Point mutations in a minibinder against elongation factor 1-beta

The target was elongation factor 1-beta from the TACK group of archaea, possibly just one domain of it.

Target sequence: MDKMARLIVTVKIMPSDINVNLKDVYEQLKSTLPKEYSVLNYEIVPIAFGLKSLLVNISMPEEKEGGTSELEDIISNMDNVQSVEVLRVSRTF

Starting binder sequence: SNEYDEYLERFSDLYEEVKGSEASSKLKRKLLRMIRKVLRLVRKAKRLKSEKLMKKARAIQKKIFNILVAYVAANQ

Modelled complex:
Amino acid sequence: MDKMARLIVTVKIMPSDINVNLKDVYEQLKSTLPKEYSVLNYEIVPIAFGLKSLLVNISMPEEKEGGTSELEDIISNMDNVQSVEVLRVSRTF
Amino acid sequence: SNEYDEYLERFSDLYEEVKGSEASSKLKRKLLRMIRKVLRLVRKAKRLKSEKLMKKARAIQKKIFNILVAYVAANQ
């Protein structure tokens, strides 16, 4: 069994519209990401003006070329996503 | 009509939240004007059962949302 190091990436996702169901965005994210990514969990965080954000913890290979850039590109191009921001990158053993 | 009433309530609440916010006077005037237009269009659409008017209201709603998202992102 290969012991490849992994990163846990926390992303903040802003919806494109007030009526977007962020749980549906989370489920779509799980089906969209390449298999090398693992979507671990999520949190829906109220902000202001009825806006909410989606925080997602995602596992990826540490040695992925380009770091988080592919992940960000995939998420930013999803339907119902206005923006994505990487909040933190943490290493696992 | 239930959809119309939900829109009216949401945008009435948004109006009050924008009015009471820390946003600049210029931004508030712009947003409040747009919100009032949405409310007028939805009230008329409800009365006339007009999908055309709802499409206009949804287009303005999208512009309002984009402004609010940008505002919130800039003030994180």
């Amino acid at each position: 069994m290969d012991k490849m190091a992994r990163l846990i990436v926390t992303v903040k996702i802003m919806p494109s519209d007030i009526n977007v169901n962020l749980k549906d965005v989370y489920e779509q994210l799980k089906s969209t990401l390449p298999k090398e990514y693992s979507v671990l969990n999520y949190e829906i965080v109220p902000i202001a003006f009825g806006l909410k954000s989606l925080l997602v913890n995602i596992s990826m290979p540490e040695e992925k070329e380009g770091g988080t850039s592919e992940l960000e590109d995939i998420i930013s191009n999803m339907d119902n996503v206005q923006s994505v921001e990487v909040l933190r990158v943490s290493r696992t053993f | 009509s239930n959809e119309y009433d939900e829109y009216l309530e949401r945008f009435s609440d948004l109006y009050e939240e924008v009015k009471g916010s820390e946003a600049s006077s210029k931004l508030k005037r712009k947003l409040l004007r747009m919100i009032r237009k949405v409310l007028r269009l939805v009230r008329k659409a409800k009365r006339l059962k007009s999908e055309k008017l709802m499409k206009k209201a949804r287009a303005i709603q999208k512009k309002i949302f984009n402004i609010l998202v940008a505002y919130v992102a800039a003030n994180q």

All structures and binding outcomes here were predicted by computer, and none was measured.

The first variant, p.Leu68Phe, was expected to weaken the complex relative to the starting binder, which served as the initial template (the best design to date). Leu68, in the binder's third helix, had rested against target Phe49. With phenylalanine there, no reliable bound arrangement emerged. The rigid ring may have fitted poorly in a space that suited leucine.

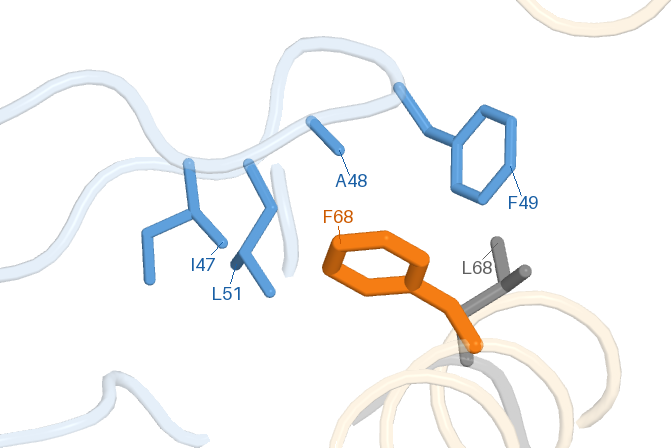
Binder p.Leu68Phe near target Ile47, Ala48, Phe49 and Leu51, with the old side chain gray, the new one orange and target residues blue. Only one of the repeated predictions is pictured each time, with dashes for its possible hydrogen bonds; the discussion ignores those that don't recur across predictions.

For p.Val72Phe, the short version was likely worse binding. One helical turn further along, binder Val72 had nestled among target Ile47, Phe49 and Leu51. The variant could not be placed confidently on the target. Phenylalanine was still hydrophobic, so its bulk was the more plausible problem.

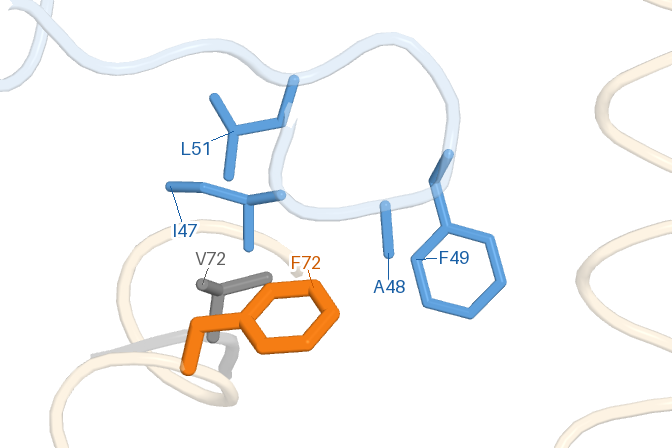
Binder p.Val72Phe beside target Ile47, Ala48, Phe49 and Leu51.

After p.Arg10Ala, the binder was predicted to hold the target more loosely than the template did. Arg10, in the first helix, had only grazed target Ile18, yet the alanine variant had no dependable binding position. So faint a contact did not explain the result.

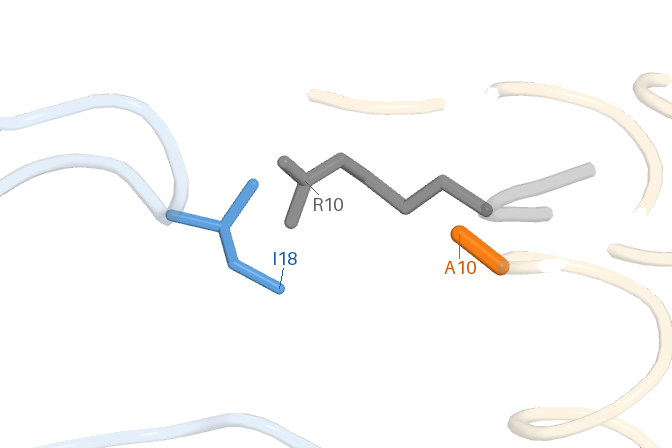
Binder p.Arg10Ala with target Ile18.

The mutation p.Leu14Ile was expected to strengthen the complex greatly. In the binder's first helix, Leu14 had touched target Phe49, whereas isoleucine reached both Phe49 and Ile18. Elsewhere, binder Phe65 lost contact with target Pro15. Isoleucine branches closer to the backbone than leucine, and that shape may have seated the helix better against these hydrophobic loop residues. This variant became the template.

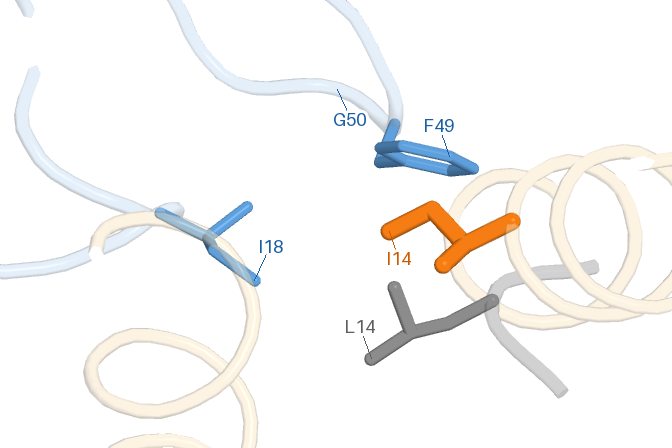
Binder p.Leu14Ile near target Ile18, Phe49 and Gly50.

With p.Phe65Arg, the forecast was much worse binding. The Phe65 ring, on the third helix, had lain across target Ser16, Asp17, Ile18, Leu51 and Gln82. Arginine left the placement of the binder uncertain. Even with Asp17 nearby, a flexible, charged chain was apparently a poor substitute for a broad aromatic face.

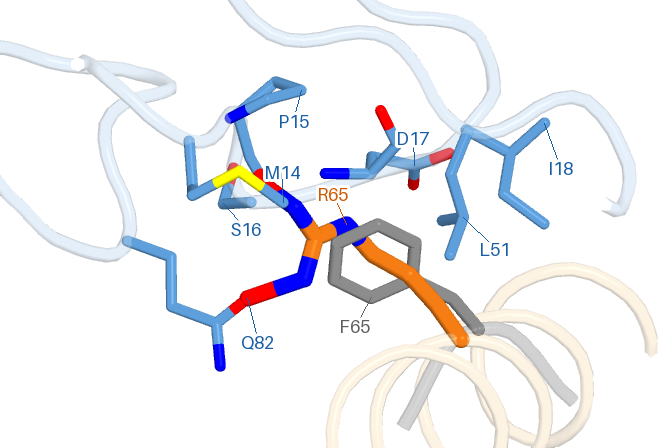
Binder p.Phe65Arg near target Ser16, Asp17, Ile18, Leu51 and Gln82.

After p.Leu32Ile, the modelled grip was about as tight as the template's. Neither leucine nor isoleucine at this position in the binder's second helix made lasting contact with the target, consistent with a conservative swap having little effect. Leu32 stayed.

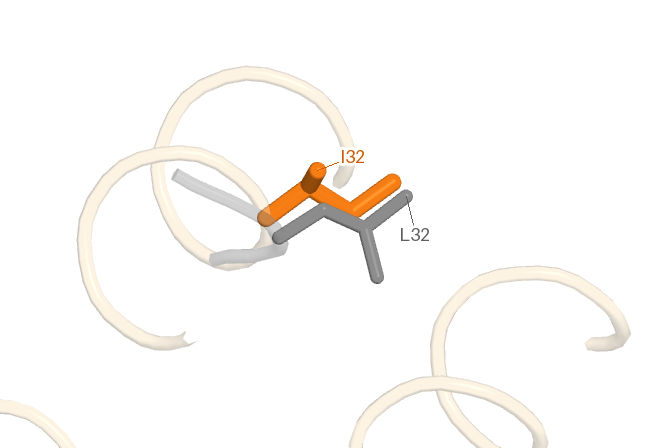
Binder p.Leu32Ile, with no target residue close enough to be drawn.

The p.Val18His mutation was expected to leave the strength of the complex essentially unchanged. Histidine, like valine, leaned on target Phe49 from the first helix, but the surrounding contacts shifted. Binder Lys28 and Leu31 now reached Phe49, and Arg10 met target Asn19. Meanwhile, binder Glu17 lost both its contact with Phe49 and its hydrogen bond to that residue's backbone, and binder Phe11 left target Ile18. Gains and losses may have cancelled, and the template kept Val18.

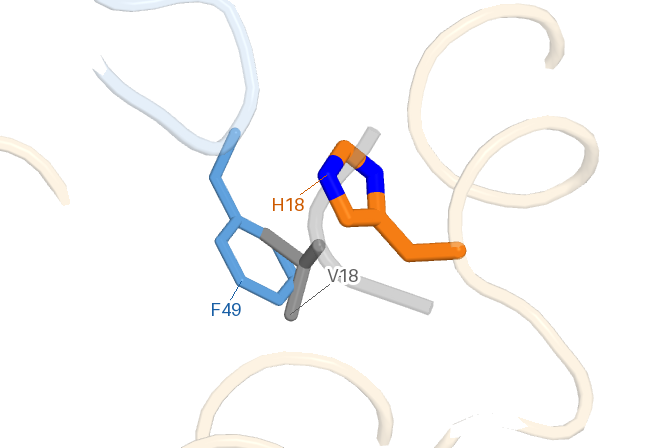
Binder p.Val18His beside target Phe49, with the old binder superimposed on the new pose.

For p.Phe65Tyr, the short answer was likely better binding. Tyrosine kept the ring's contacts with target Ser16, Asp17, Ile18 and Leu51, and gave up the one with Gln82. It also touched Pro15 and hydrogen-bonded to its backbone. Nearby, binder Lys62 gained a hydrogen bond to Gln82, and Gln61 settled against target Ile18. The likely advantage was a hydroxyl able to pair with the target backbone at little cost in aromatic packing. The template now carried p.Leu14Ile + p.Phe65Tyr.

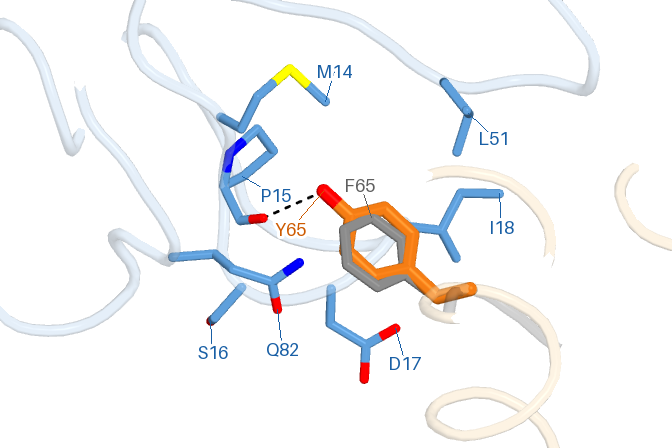
Binder p.Phe65Tyr near target Pro15, Ser16, Asp17, Ile18, Leu51 and Gln82.

After p.Tyr71Arg, the binder was predicted to hold on far more loosely than the template. Tyr71, in the third helix, had pressed against target Phe49. Arginine hardly reached it, and neighboring binder Val72 lost its Phe49 contact too. This suggested that the tyrosine ring helped enclose Phe49 in a way a mobile, charged side chain could not.

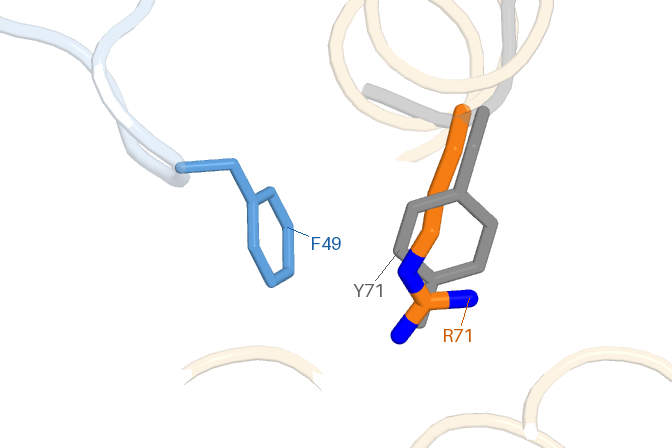
Binder p.Tyr71Arg beside target Phe49.

The mutation p.Gln61Arg was expected to weaken the complex. Gln61, earlier in the same helix, had hydrogen-bonded to target Asp17 and lain against Asp17 and Ile18. Arginine still touched both, added Asn19, and replaced the hydrogen bond with a salt bridge to Asp17. Those contacts looked favorable and did not account for the decline, although exposed salt bridges often contribute little because water competes for both charges.

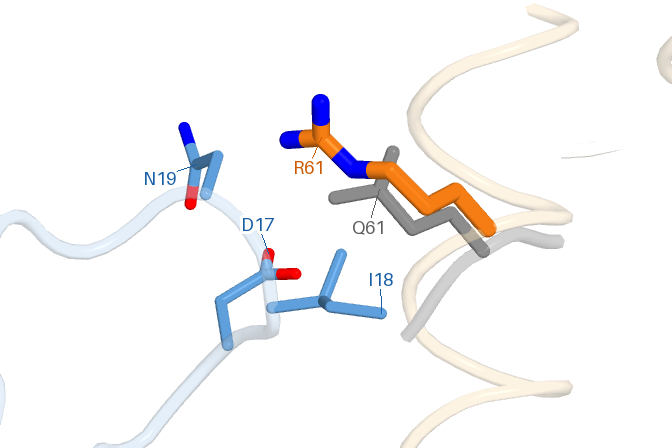
Binder p.Gln61Arg near target Asp17, Ile18 and Asn19.

With p.Tyr65His, the outlook was much worse binding. Histidine hydrogen-bonded to the backbone of target Pro15, Ser16 and Ile18, and also to Gln82, but it lacked tyrosine's packing against Pro15, Ile18 and Leu51. Binder Lys62 lost its bond to Gln82, and Gln61 no longer lay against Asp17. Taken with the phenylalanine and arginine results, this implied that position 65 needed a large, mostly nonpolar ring, and that extra hydrogen bonds could not replace one.

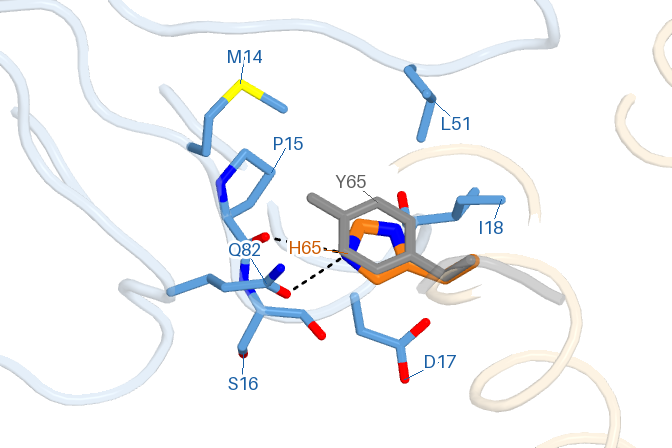
Binder p.Tyr65His near target Pro15, Ser16, Asp17, Ile18, Leu51 and Gln82.

After p.Gln61Glu, the computed hold on the target was far looser than the template's, and no trustworthy bound position was found. Glutamate is nearly the same shape as glutamine, but it lacks the amide that could donate a hydrogen bond to target Asp17. It probably also put one negative charge next to another.

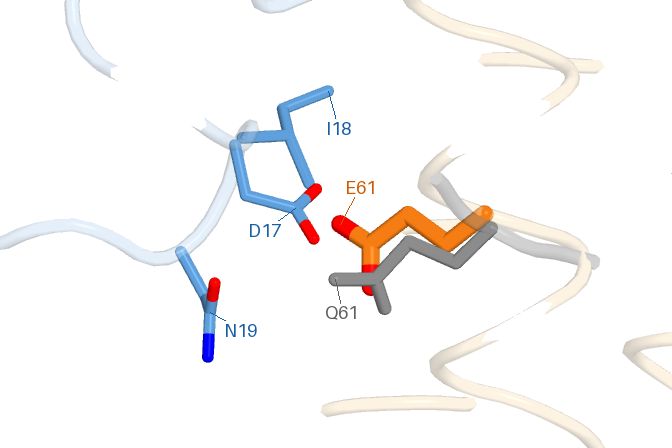
Binder p.Gln61Glu near target Asp17, Ile18 and Asn19, with the variant superimposed on the earlier design's pose.

The p.Gln61Leu mutation was expected to weaken the complex. Leucine only brushed target Asn19, giving up glutamine's hydrogen bond to Asp17 and its contacts with Asp17 and Ile18. New hydrogen bonds from binder Tyr7 and Arg10 to Asn19 evidently did not compensate. With positive, negative and nonpolar replacements all falling short, a neutral hydrogen-bond donor seemed the best match for this spot.

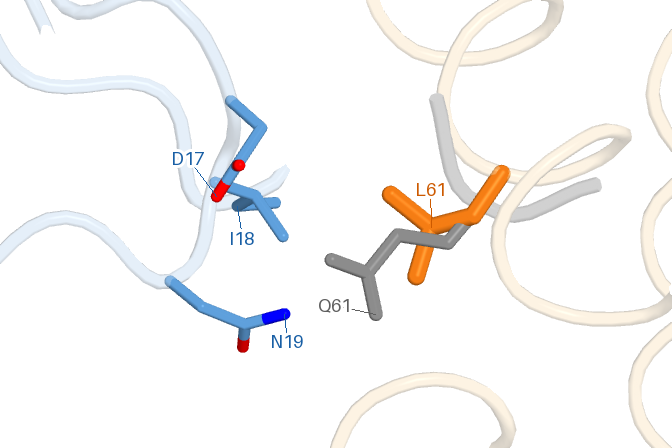
Binder p.Gln61Leu near target Asp17, Ile18 and Asn19.

For p.Leu68Arg, the short version was likely much worse binding. In the template, binder Leu68 sat against target Phe49 and Leu51, while the arginine variant produced no convincing complex. Burying a charge between those hydrophobic side chains would presumably have been costly.

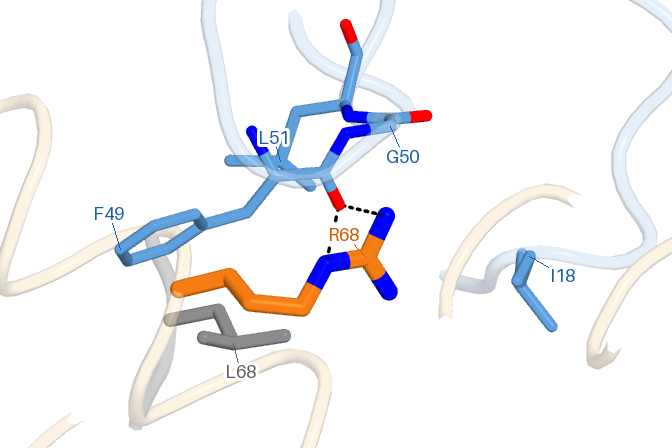
Binder p.Leu68Arg near target Ile18, Phe49, Gly50 and Leu51.

After p.Val18Ala, the binder was predicted to hold on less tightly than the template. Alanine kept only a glancing contact with target Phe49, where valine had fitted against it, and binder Phe11 lost touch with target Ile18. Since histidine had been tolerated, position 18 seemed to need enough bulk to reach Phe49 more than it needed one particular chemistry.

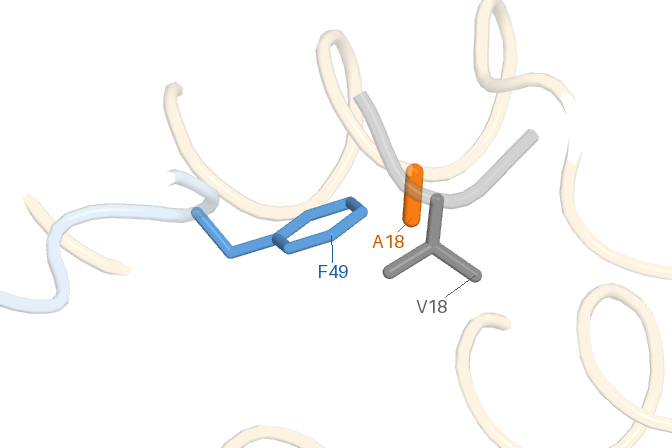
Binder p.Val18Ala beside target Phe49.

The mutation p.Leu68Met was expected to weaken the complex severely. Methionine kept leucine's contacts with target Phe49 and Leu51 and added Ile18. Binder Ile14, Glu17 and Ala23 also picked up contacts with target Ile18, Gly50 and Phe49, respectively. However, the hydrogen bonds from binder Glu17 to the Phe49 backbone and from Lys62 to Gln82 disappeared, and binder Val69 came away from Leu51. The longer chain may have nudged the interface out of register. Together with phenylalanine and arginine, this pointed to a need for leucine's particular shape as well as its hydrophobicity.

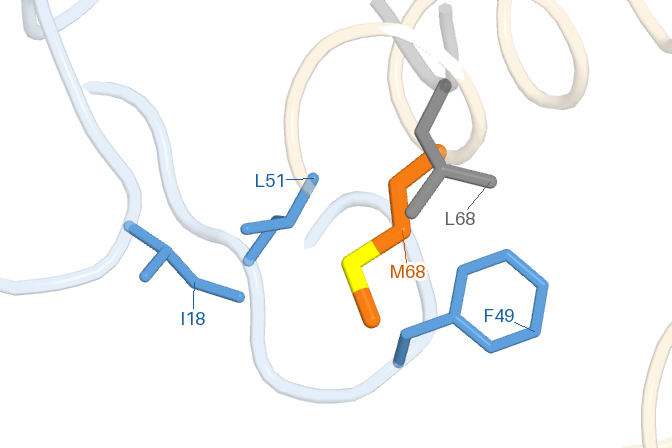
Binder p.Leu68Met near target Ile18, Phe49 and Leu51.

With p.Val69Tyr, the prediction was much worse binding. Val69, in the third helix, had touched only target Leu51. Tyrosine extended to Met14, Pro15 and Ile47 as well and hydrogen-bonded to the Lys52 backbone, while binder Gln76 gained a hydrogen bond to target Lys12. At the same time, binder Phe11 lost its packing against target Ile18, and Gln61 lost its packing against Asp17 and Ile18. The large ring may have bought its own contacts by levering the binder away from that loop.

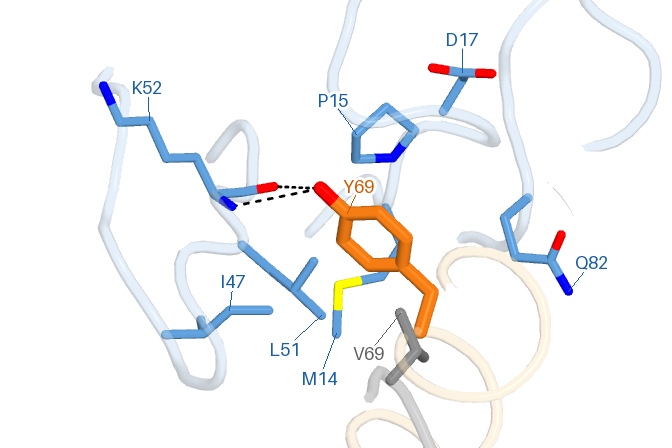
Binder p.Val69Tyr near target Met14, Pro15, Ile47, Leu51 and Lys52.

The best design overall was p.Leu14Ile + p.Phe65Tyr, with a confidently modelled interface and far better predicted binding than the starting binder.

Final binder sequence: SNEYDEYLERFSDIYEEVKGSEASSKLKRKLLRMIRKVLRLVRKAKRLKSEKLMKKARAIQKKIYNILVAYVAANQ

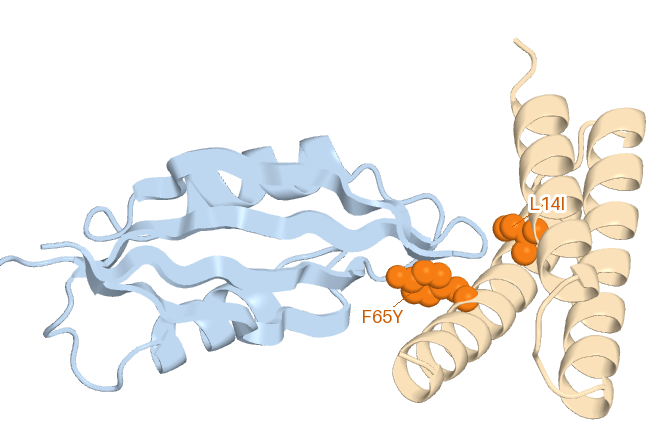
The whole final complex, with the target pale blue, the binder pale orange and the side chains that differ from the start shown as orange spheres.

Overall, the predictions favored a binder that closely surrounded target Phe49 and covered neighboring Leu51. That meant leucine at binder position 68, compact valines at 69 and 72, an aromatic ring at 71, and something larger than alanine at 18. Binder Ser21 also touched Phe49, and Glu17 hydrogen-bonded to its backbone. Isoleucine was strongly preferred over leucine at 14, although its direct contacts were not a steady feature of the final model, and arginine did better than alanine at 10 for reasons that remained unclear.

Along the target's Pro15 to Ile18 stretch, the predictions favored tyrosine at binder position 65, combining a broad ring with a backbone hydrogen bond, and neutral glutamine at 61 facing Asp17. Binder Phe11 against Ile18, and Lys62 bonded to the Ser16 backbone and to Gln82, completed that side.

The predictions disfavored arginine at 65, 68 or 71, histidine at 65, methionine at 68, bulky rings at 68, 69 or 72, and a charged or nonpolar residue at 61, especially an acidic one. Added contacts alone were a poor guide, since several variants gained them and still had weaker predicted binding.